# Reading a minibinder against phospholipase A2, one mutant at a time

The target is phospholipase A2 from Sauria.

Target sequence: MNSLLAFAVLIAWALSPAHGSLWDLQKMITKVTGKNALLHYSFYGCYCGFGGRGQPKDATDRCCQLHDACYNSLLRHHCNASVQSYRYDWSSSSPSCRKGSWCSQLSCECDRSLALCLKRSIGSYRRRLQFYPKHWCR

Starting minibinder: SNMSPEEKKLLAKYELERAYFNLAIAMLEEMKAKNGSPDVLDKLEMAKKSKGQAKIDYLRKLEAIRNQ

This is the structural model for those sequences.
């Protein structure tokens, strides 16, 4: 029963243009960290994924707070990074943003910075924060 | 059908969040079927609790909009 629903949800996610950008970010994080990004970072702490208030809980959460700020900065300059397409290459197991429009390149840089920050912080990742109830923030 | 633009935006955000929870829960259920370790079971319980709380938070925000 739930297998058919899970399959339909995955297809809807793959076909959505807005979720296509989120899938690209999630694929980059997964490749850089070695952890499935949707499972490990969609609900982490107070800032990762669906959050954005209170004191960040740890280094991983601070990475996500900075990423939220990066996106907000671009939005103030009329660049919606959450739906912006970009291209990047791999070199030395690290993403490298290709040149493109101002918005596409900076959106990629926001995401690249997040992925690398999460990798640097992976040693302090706390399982107890993986599905953190957001009403505990503030 | 008679929802304000503000209410529609809130609903869309909540529906996206609920879809992410459903996908994470589906992944955890698959892991449980293969290996139901205590860690997987704890994560599944917390994911379901957080999904329930997200619905409560949505309903509270919706009520606040309607009482403006």

All structures and binding effects here are predicted by computer, not measured in a laboratory.

## 1. p.Tyr20Phe

This replacement removes the hydroxyl from Tyr20, which sits in the binder's first helix against target Trp13, Phe43 and Phe50.

Put simply, p.Tyr20Phe is predicted to make this binder stick far less tightly. No reliable bound arrangement emerges, and the original contacts do not explain why so small a change costs so much. The starting design remains the parent sequence.

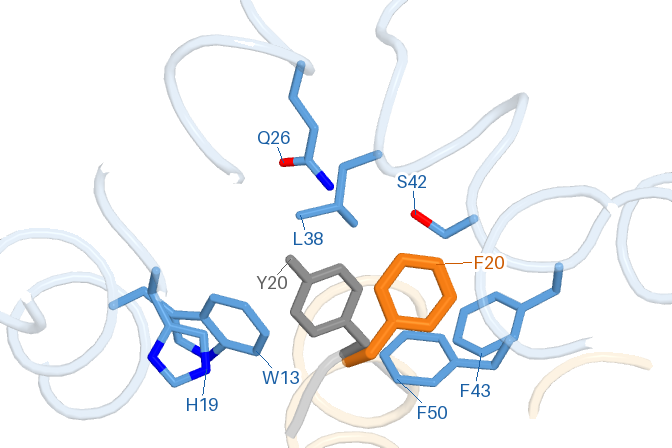
p.Tyr20Phe on the parent pose, with the old side chain gray, the new one orange, and target residues including Trp13, Phe43 and Phe50 blue. Only one of the repeated predictions is pictured each time, with dashes for its possible hydrogen bonds; some don't hold up in repeat predictions, and the text doesn't count them.

## 2. p.Ala24Tyr

Binder Ala24, in the first helix, touches target Phe131. This mutant trades its methyl group for a large aromatic ring.

The way I see it, p.Ala24Tyr is a large predicted loss for binding, so alanine stays. The binder cannot be placed with confidence, perhaps because this spot has little room to spare.

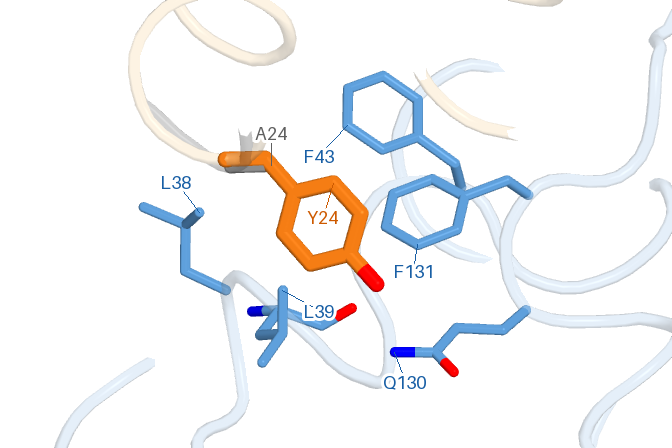
p.Ala24Tyr on the parent pose, near target Leu38, Leu39, Phe43 and Phe131.

## 3. p.Met27Gln

Met27 in the first helix rests against target Asn36 and Leu38. Glutamine offers similar reach with a polar tip.

The predicted call on p.Met27Gln is that it enhances binding, and it joins the parent sequence. Gln27 keeps the Leu38 contact and hydrogen-bonds to Asn36. That pairing of amides may outweigh the packing lost elsewhere: binder Leu23 leaves target Leu38, and binder Ala24 and Leu28 leave target Phe131.

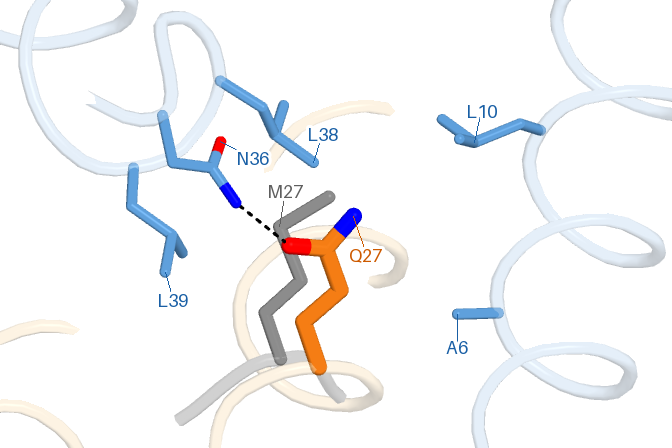
p.Met27Gln with target Asn36, Leu38 and Leu39.

## 4. p.Leu28Ser

Leu28, next along the first helix, lies against target Leu39. Here it becomes a small, polar serine.

Put simply, the binder is expected to hold much less tightly, and leucine stays. The mutant has no dependable placement, plausibly because serine cannot supply the hydrophobic contact between two leucines.

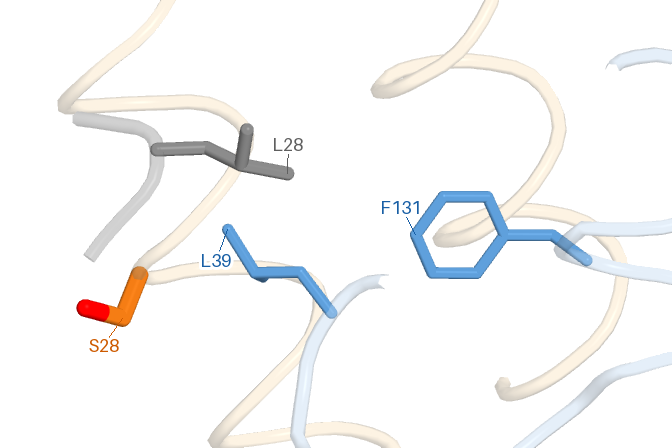
p.Leu28Ser on the parent pose, near target Leu39 and Phe131.

## 5. p.Phe21Met and p.Ala47Trp

Phe21 in the first helix, which touches target Phe43, becomes methionine. Ala47 in the second helix, which touches target Phe131, becomes tryptophan.

As I read the prediction, the pair is a loss for binding, and neither is kept. The binder docks differently, with Met21 lacking a lasting contact. Trp47 meets target Phe43, Phe131, Tyr132 and Pro133 and hydrogen-bonds to the Phe131 backbone. New contacts evidently need not mean a better design, though neither replacement can be blamed alone.

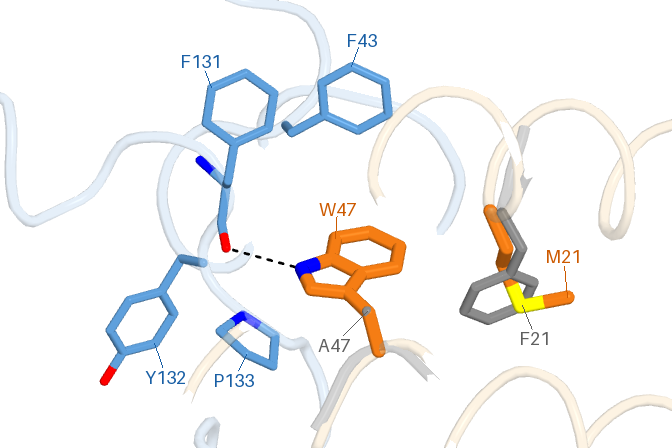
p.Phe21Met and p.Ala47Trp, with the old binder laid onto the new pose, near target Phe43, Phe131, Tyr132 and Pro133.

## 6. p.Glu30Tyr

Glu30 in the first helix has no consistent target partner. This replacement exchanges its negative charge for an aromatic ring.

Predicted call: p.Glu30Tyr sharply reduces binding, and it is set aside. The bound arrangement becomes uncertain, with no lost contact at this position to explain why.

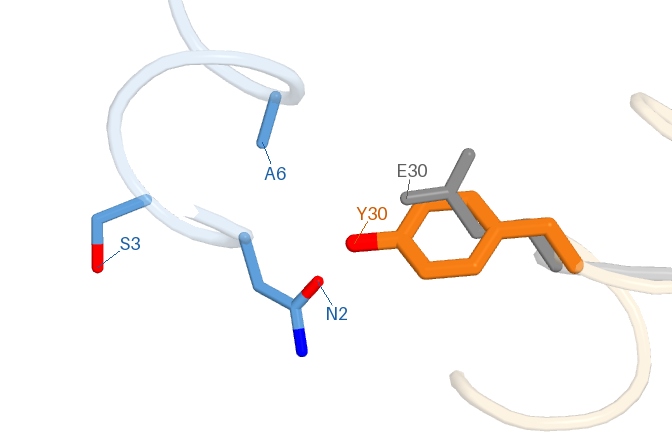
p.Glu30Tyr with target Asn2, Ser3 and Ala6.

## 7. p.Tyr20Gln

Binder Tyr20, here against target Phe43 and Phe50, gives up its ring for a flexible amide.

In plain terms, the modelled binder sticks far less tightly, so tyrosine stays. No convincing complex forms. Glutamine probably lacks the broad, flat surface that suits these aromatic partners.

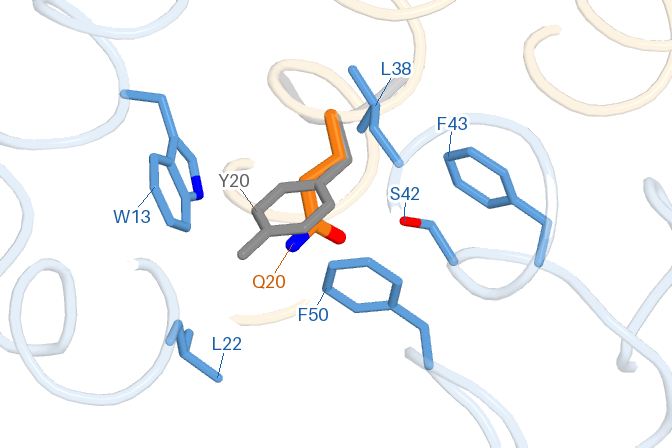
p.Tyr20Gln on the parent pose, near target Trp13, Phe43 and Phe50.

## 8. p.Leu23Met

Leu23 in the first helix touches target Trp13 in this comparison. Methionine is also hydrophobic, but longer and unbranched.

The way I see it, p.Leu23Met is a heavy loss for computed binding, and it is dropped. The binder shifts, Met23 meets target Leu10 instead, and binder Leu28 regains target Phe131. Leucine's branched shape may help seat the helix in a way that hydrophobicity alone cannot.

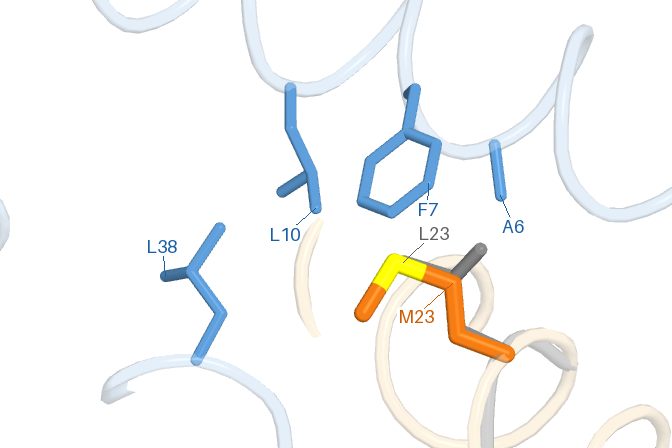
p.Leu23Met, with the old binder laid onto the new pose, near target Leu10 and Leu38.

## 9. p.Pro38Ala

Binder Pro38, early in the second helix, makes no lasting target contact. It becomes alanine.

The predicted call is that p.Pro38Ala does essentially nothing to binding, so the parent sequence stands. Ala38 also lacks a partner, which probably explains the tolerance. Elsewhere, target Leu38 gains contact with binder Tyr20 and loses it with Gln27.

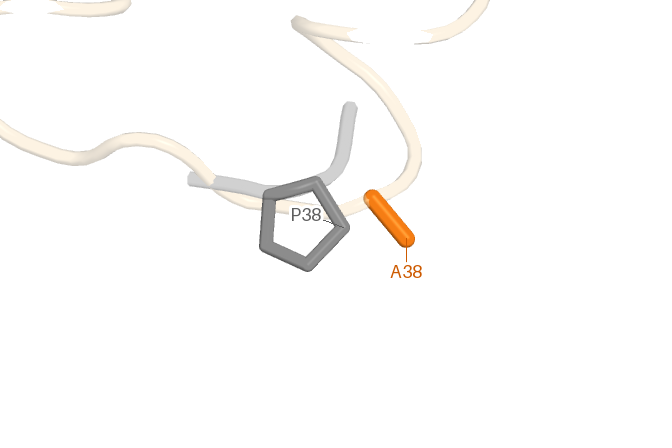
p.Pro38Ala, with no target residue close enough to draw.

## 10. p.Asp42Asn

Asp42 in the second helix has no regular target contact in the parent sequence. Asparagine keeps its size but removes its charge.

Put simply, this mutant is predicted to grip much more weakly, and aspartate stays. Its position on the target is unresolved. The negative charge may help attract nearby target Arg127, although the contacts here do not establish that.

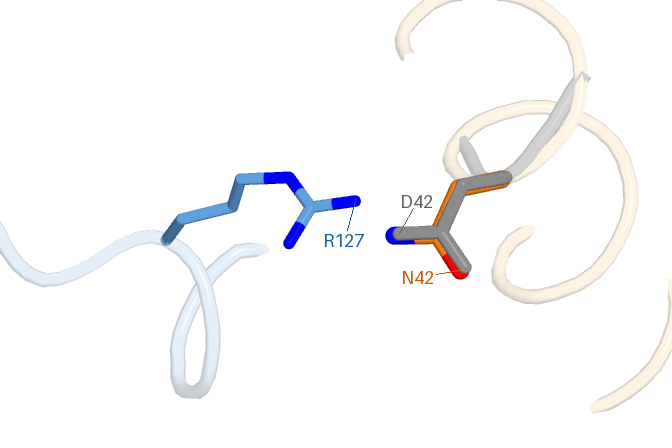
p.Asp42Asn on the parent pose, near target Arg127.

## 11. p.Gln53Tyr

Gln53, farther along the second helix, lies against target Pro133 and His135. This mutant puts tyrosine there.

To my eye, p.Gln53Tyr is a predicted gain for binding, and it enters the parent sequence alongside Gln27. Tyr53 touches the same partners. The benefit probably comes from fit, since a rigid aromatic face packs well against proline and histidine rings.

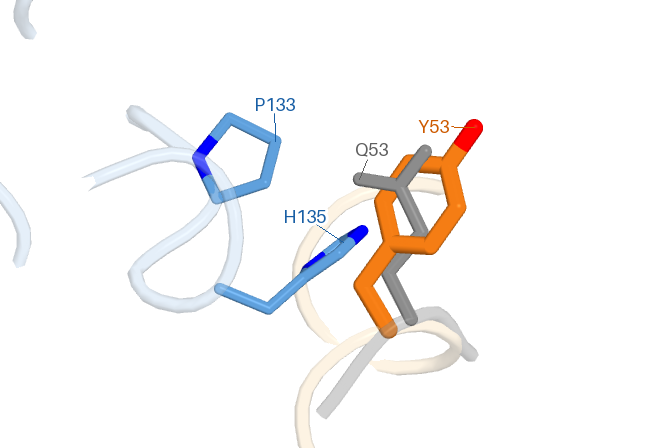
p.Gln53Tyr with target Pro133 and His135.

## 12. p.Ser50Tyr

Ser50 in the second helix touches target Phe131 and hydrogen-bonds to its backbone. Tyrosine carries its hydroxyl much farther out.

Predicted call: p.Ser50Tyr greatly reduces binding, so serine stays. Tyr50 lies along target Phe131, Tyr132 and Pro133, but the hydrogen bond disappears. The added packing seems a poor exchange for a short, well-placed polar group.

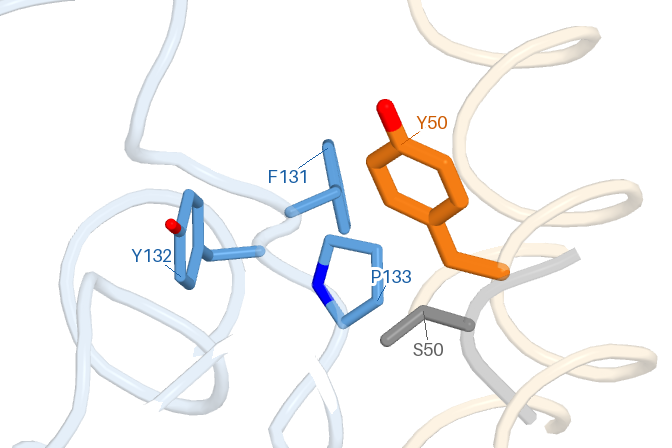
p.Ser50Tyr with target Phe131, Tyr132 and Pro133.

## 13. p.Phe21Asn

Binder Phe21 meets the ring of target Phe43. This time it changes alone, to the smaller, polar asparagine.

Simply put, the binder is expected to stick far less tightly, and phenylalanine stays. No trustworthy docking appears, suggesting that the contact between the rings helps anchor the first helix.

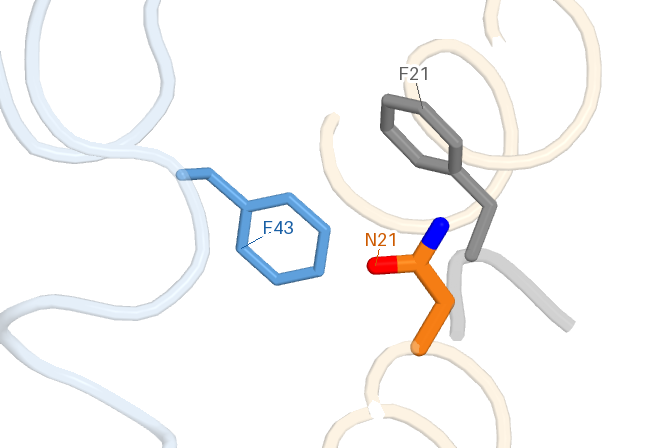
p.Phe21Asn with target Phe43.

## 14. p.Leu16Glu

Leu16 in the first helix nestles against target Trp13 and Phe50. Glutamate brings a negative charge to that spot.

The way I see it, p.Leu16Glu is a major predicted loss for binding, and it is discarded. Glu16 keeps Phe50 but loses Trp13, which binder Leu23 now touches. A carboxylate likely pays a steep price for shedding water beside this hydrophobic patch.

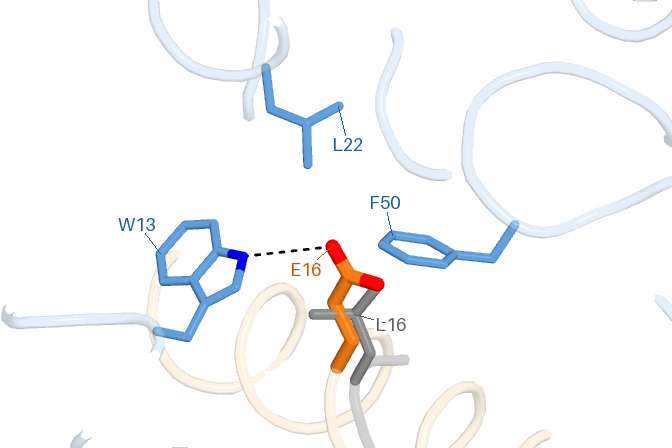
p.Leu16Glu with target Trp13, Leu22 and Phe50.

## 15. p.Tyr20Phe

Binder Tyr20 loses its hydroxyl again, now in a parent sequence carrying Gln27 and Tyr53. Beforehand, it touches target Trp13, Leu38, Phe43 and Phe50.

This time the predicted call is little change in binding, and tyrosine is retained. Phe20 keeps Leu38, Phe43 and Phe50 and exchanges Trp13 for target Leu10. The ring seems sufficient here, unlike in mutant 1, so a replacement's effect can depend on the surrounding sequence.

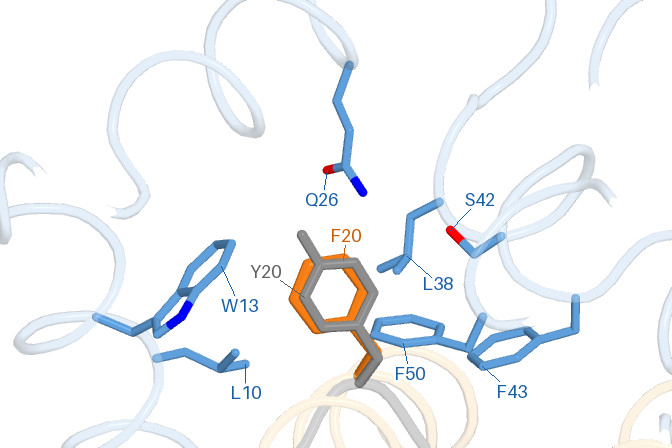
p.Tyr20Phe with target Leu10, Trp13, Leu38, Phe43 and Phe50.

## 16. p.Ala24Asn

Binder Ala24 now only grazes target Leu38, Leu39 and Phe43. Asparagine adds bulk and polarity.

Put simply, p.Ala24Asn is predicted to loosen the binder's hold greatly, and it is left behind. The complex cannot be modelled reliably. Together with the tyrosine result, this suggests that alanine's small size lets the helix approach closely.

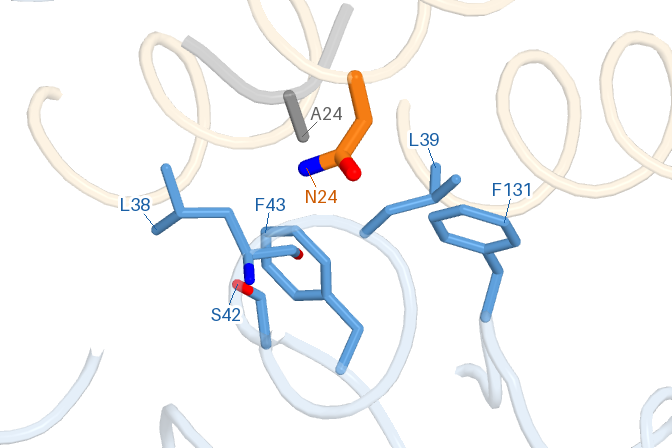
p.Ala24Asn with target Leu38, Leu39 and Phe43.

## 17. p.Lys43Gln and p.Met46Arg

Both replacements fall in the second helix. Lys43 hydrogen-bonds to the backbone of target Arg127 and touches target Gln130 and Phe131, while Met46 rests on Phe131.

As I see it, the pair is a gain for predicted binding, and both join the parent sequence. The binder shifts, and Gln43 touches and hydrogen-bonds to Gln130. Arg46 keeps the Phe131 contact while hydrogen-bonding to Gln130 and the Arg127 backbone. Binder Asp42 gains a salt bridge to Arg127. This network may offset the repulsion between Arg46 and Arg127, but neither replacement can take the credit alone.

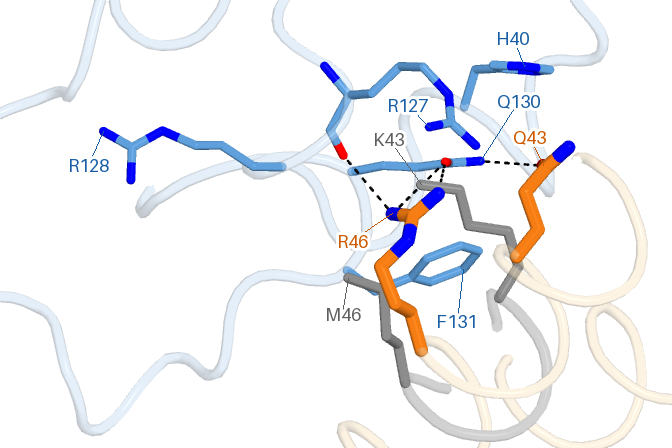
p.Lys43Gln and p.Met46Arg with target Arg127, Gln130 and Phe131.

## 18. p.Ala47Leu

Binder Ala47, against target Phe131, grows into a leucine.

Predicted call: p.Ala47Leu leaves binding about where it is, so alanine stays. Leu47 reaches target Phe43 as well as Phe131. As the binder shifts, its Arg46 gains packing against target Arg127, while its Gln43 loses packing against target Gln130. These changes may roughly cancel.

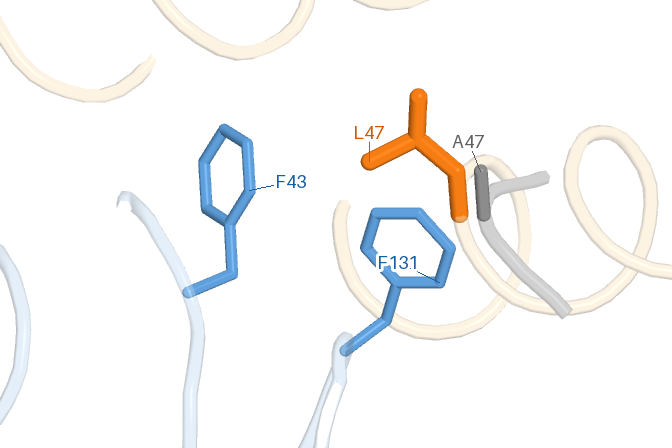
p.Ala47Leu with target Phe43 and Phe131.

## 19. p.Lys9Ser and p.Gln43Phe

Lys9 in the first helix, which has no persistent target contact, becomes serine. Binder Gln43, which touches and hydrogen-bonds to target Gln130, becomes phenylalanine.

Put simply, the pair is expected to make the binder stick much less tightly, and neither is kept. Ser9 finds no partner, Phe43 leans on target Arg127, and the binder shifts. Both position 43 and binder Arg46 lose their hydrogen bonds to Gln130, and binder Tyr53 loses contact with target Trp136. The disrupted network is a plausible cause, though p.Lys9Ser may contribute.

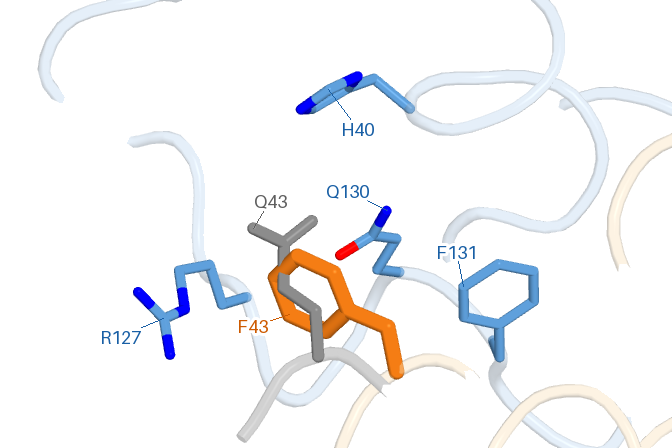
p.Gln43Phe with target His40, Arg127, Gln130 and Phe131.

## What this target wants from a binder

The best design is mutant 17, which carries p.Met27Gln, p.Lys43Gln, p.Met46Arg and p.Gln53Tyr. It is predicted to bind far better than the start, with a confidently modelled interface.

Final sequence: SNMSPEEKKLLAKYELERAYFNLAIAQLEEMKAKNGSPDVLDQLERAKKSKGYAKIDYLRKLEAIRNQ

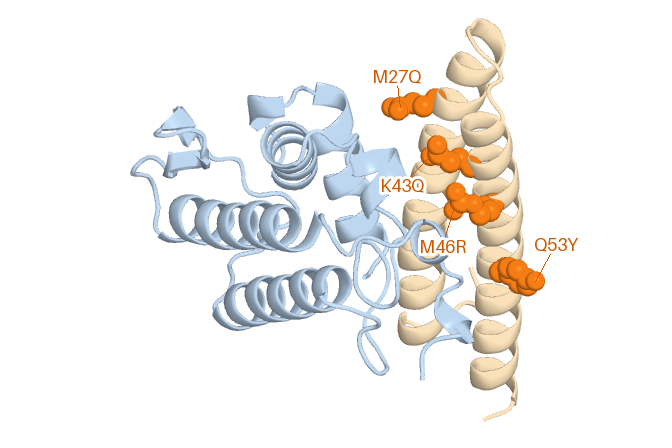
The whole final complex, with the target pale blue, the binder pale orange, and side chains that differ from the start as orange spheres.

Along the first helix, the predictions favor a largely hydrophobic face: Leu16 and aromatic rings at 20 and 21 against target Phe43 and Phe50, and Leu23, a small Ala24 and Leu28 against target Leu38 and Leu39. Tyrosine is the safer ring at 20, since phenylalanine is tolerated in only one of the two backgrounds. At 27, they favor an amide that reaches target Asn36.

Along the second helix, they favor polar partners for target Arg127 and Gln130: acidic Asp39 and Asp42 for salt bridges, and Gln43 with Arg46 for hydrogen bonds. Position 47 accepts alanine or leucine beside target Phe131, a short Ser50 bonds to that residue's backbone, and aromatic Tyr53 covers target Pro133, His135 and Trp136.

The predictions argue against swapping the first helix's leucine and aromatic contacts for polar residues, enlarging positions 24 or 50, or neutralizing Asp42. They also advise care with seemingly harmless changes, such as methionine at 23 or tyrosine at the noncontacting position 30.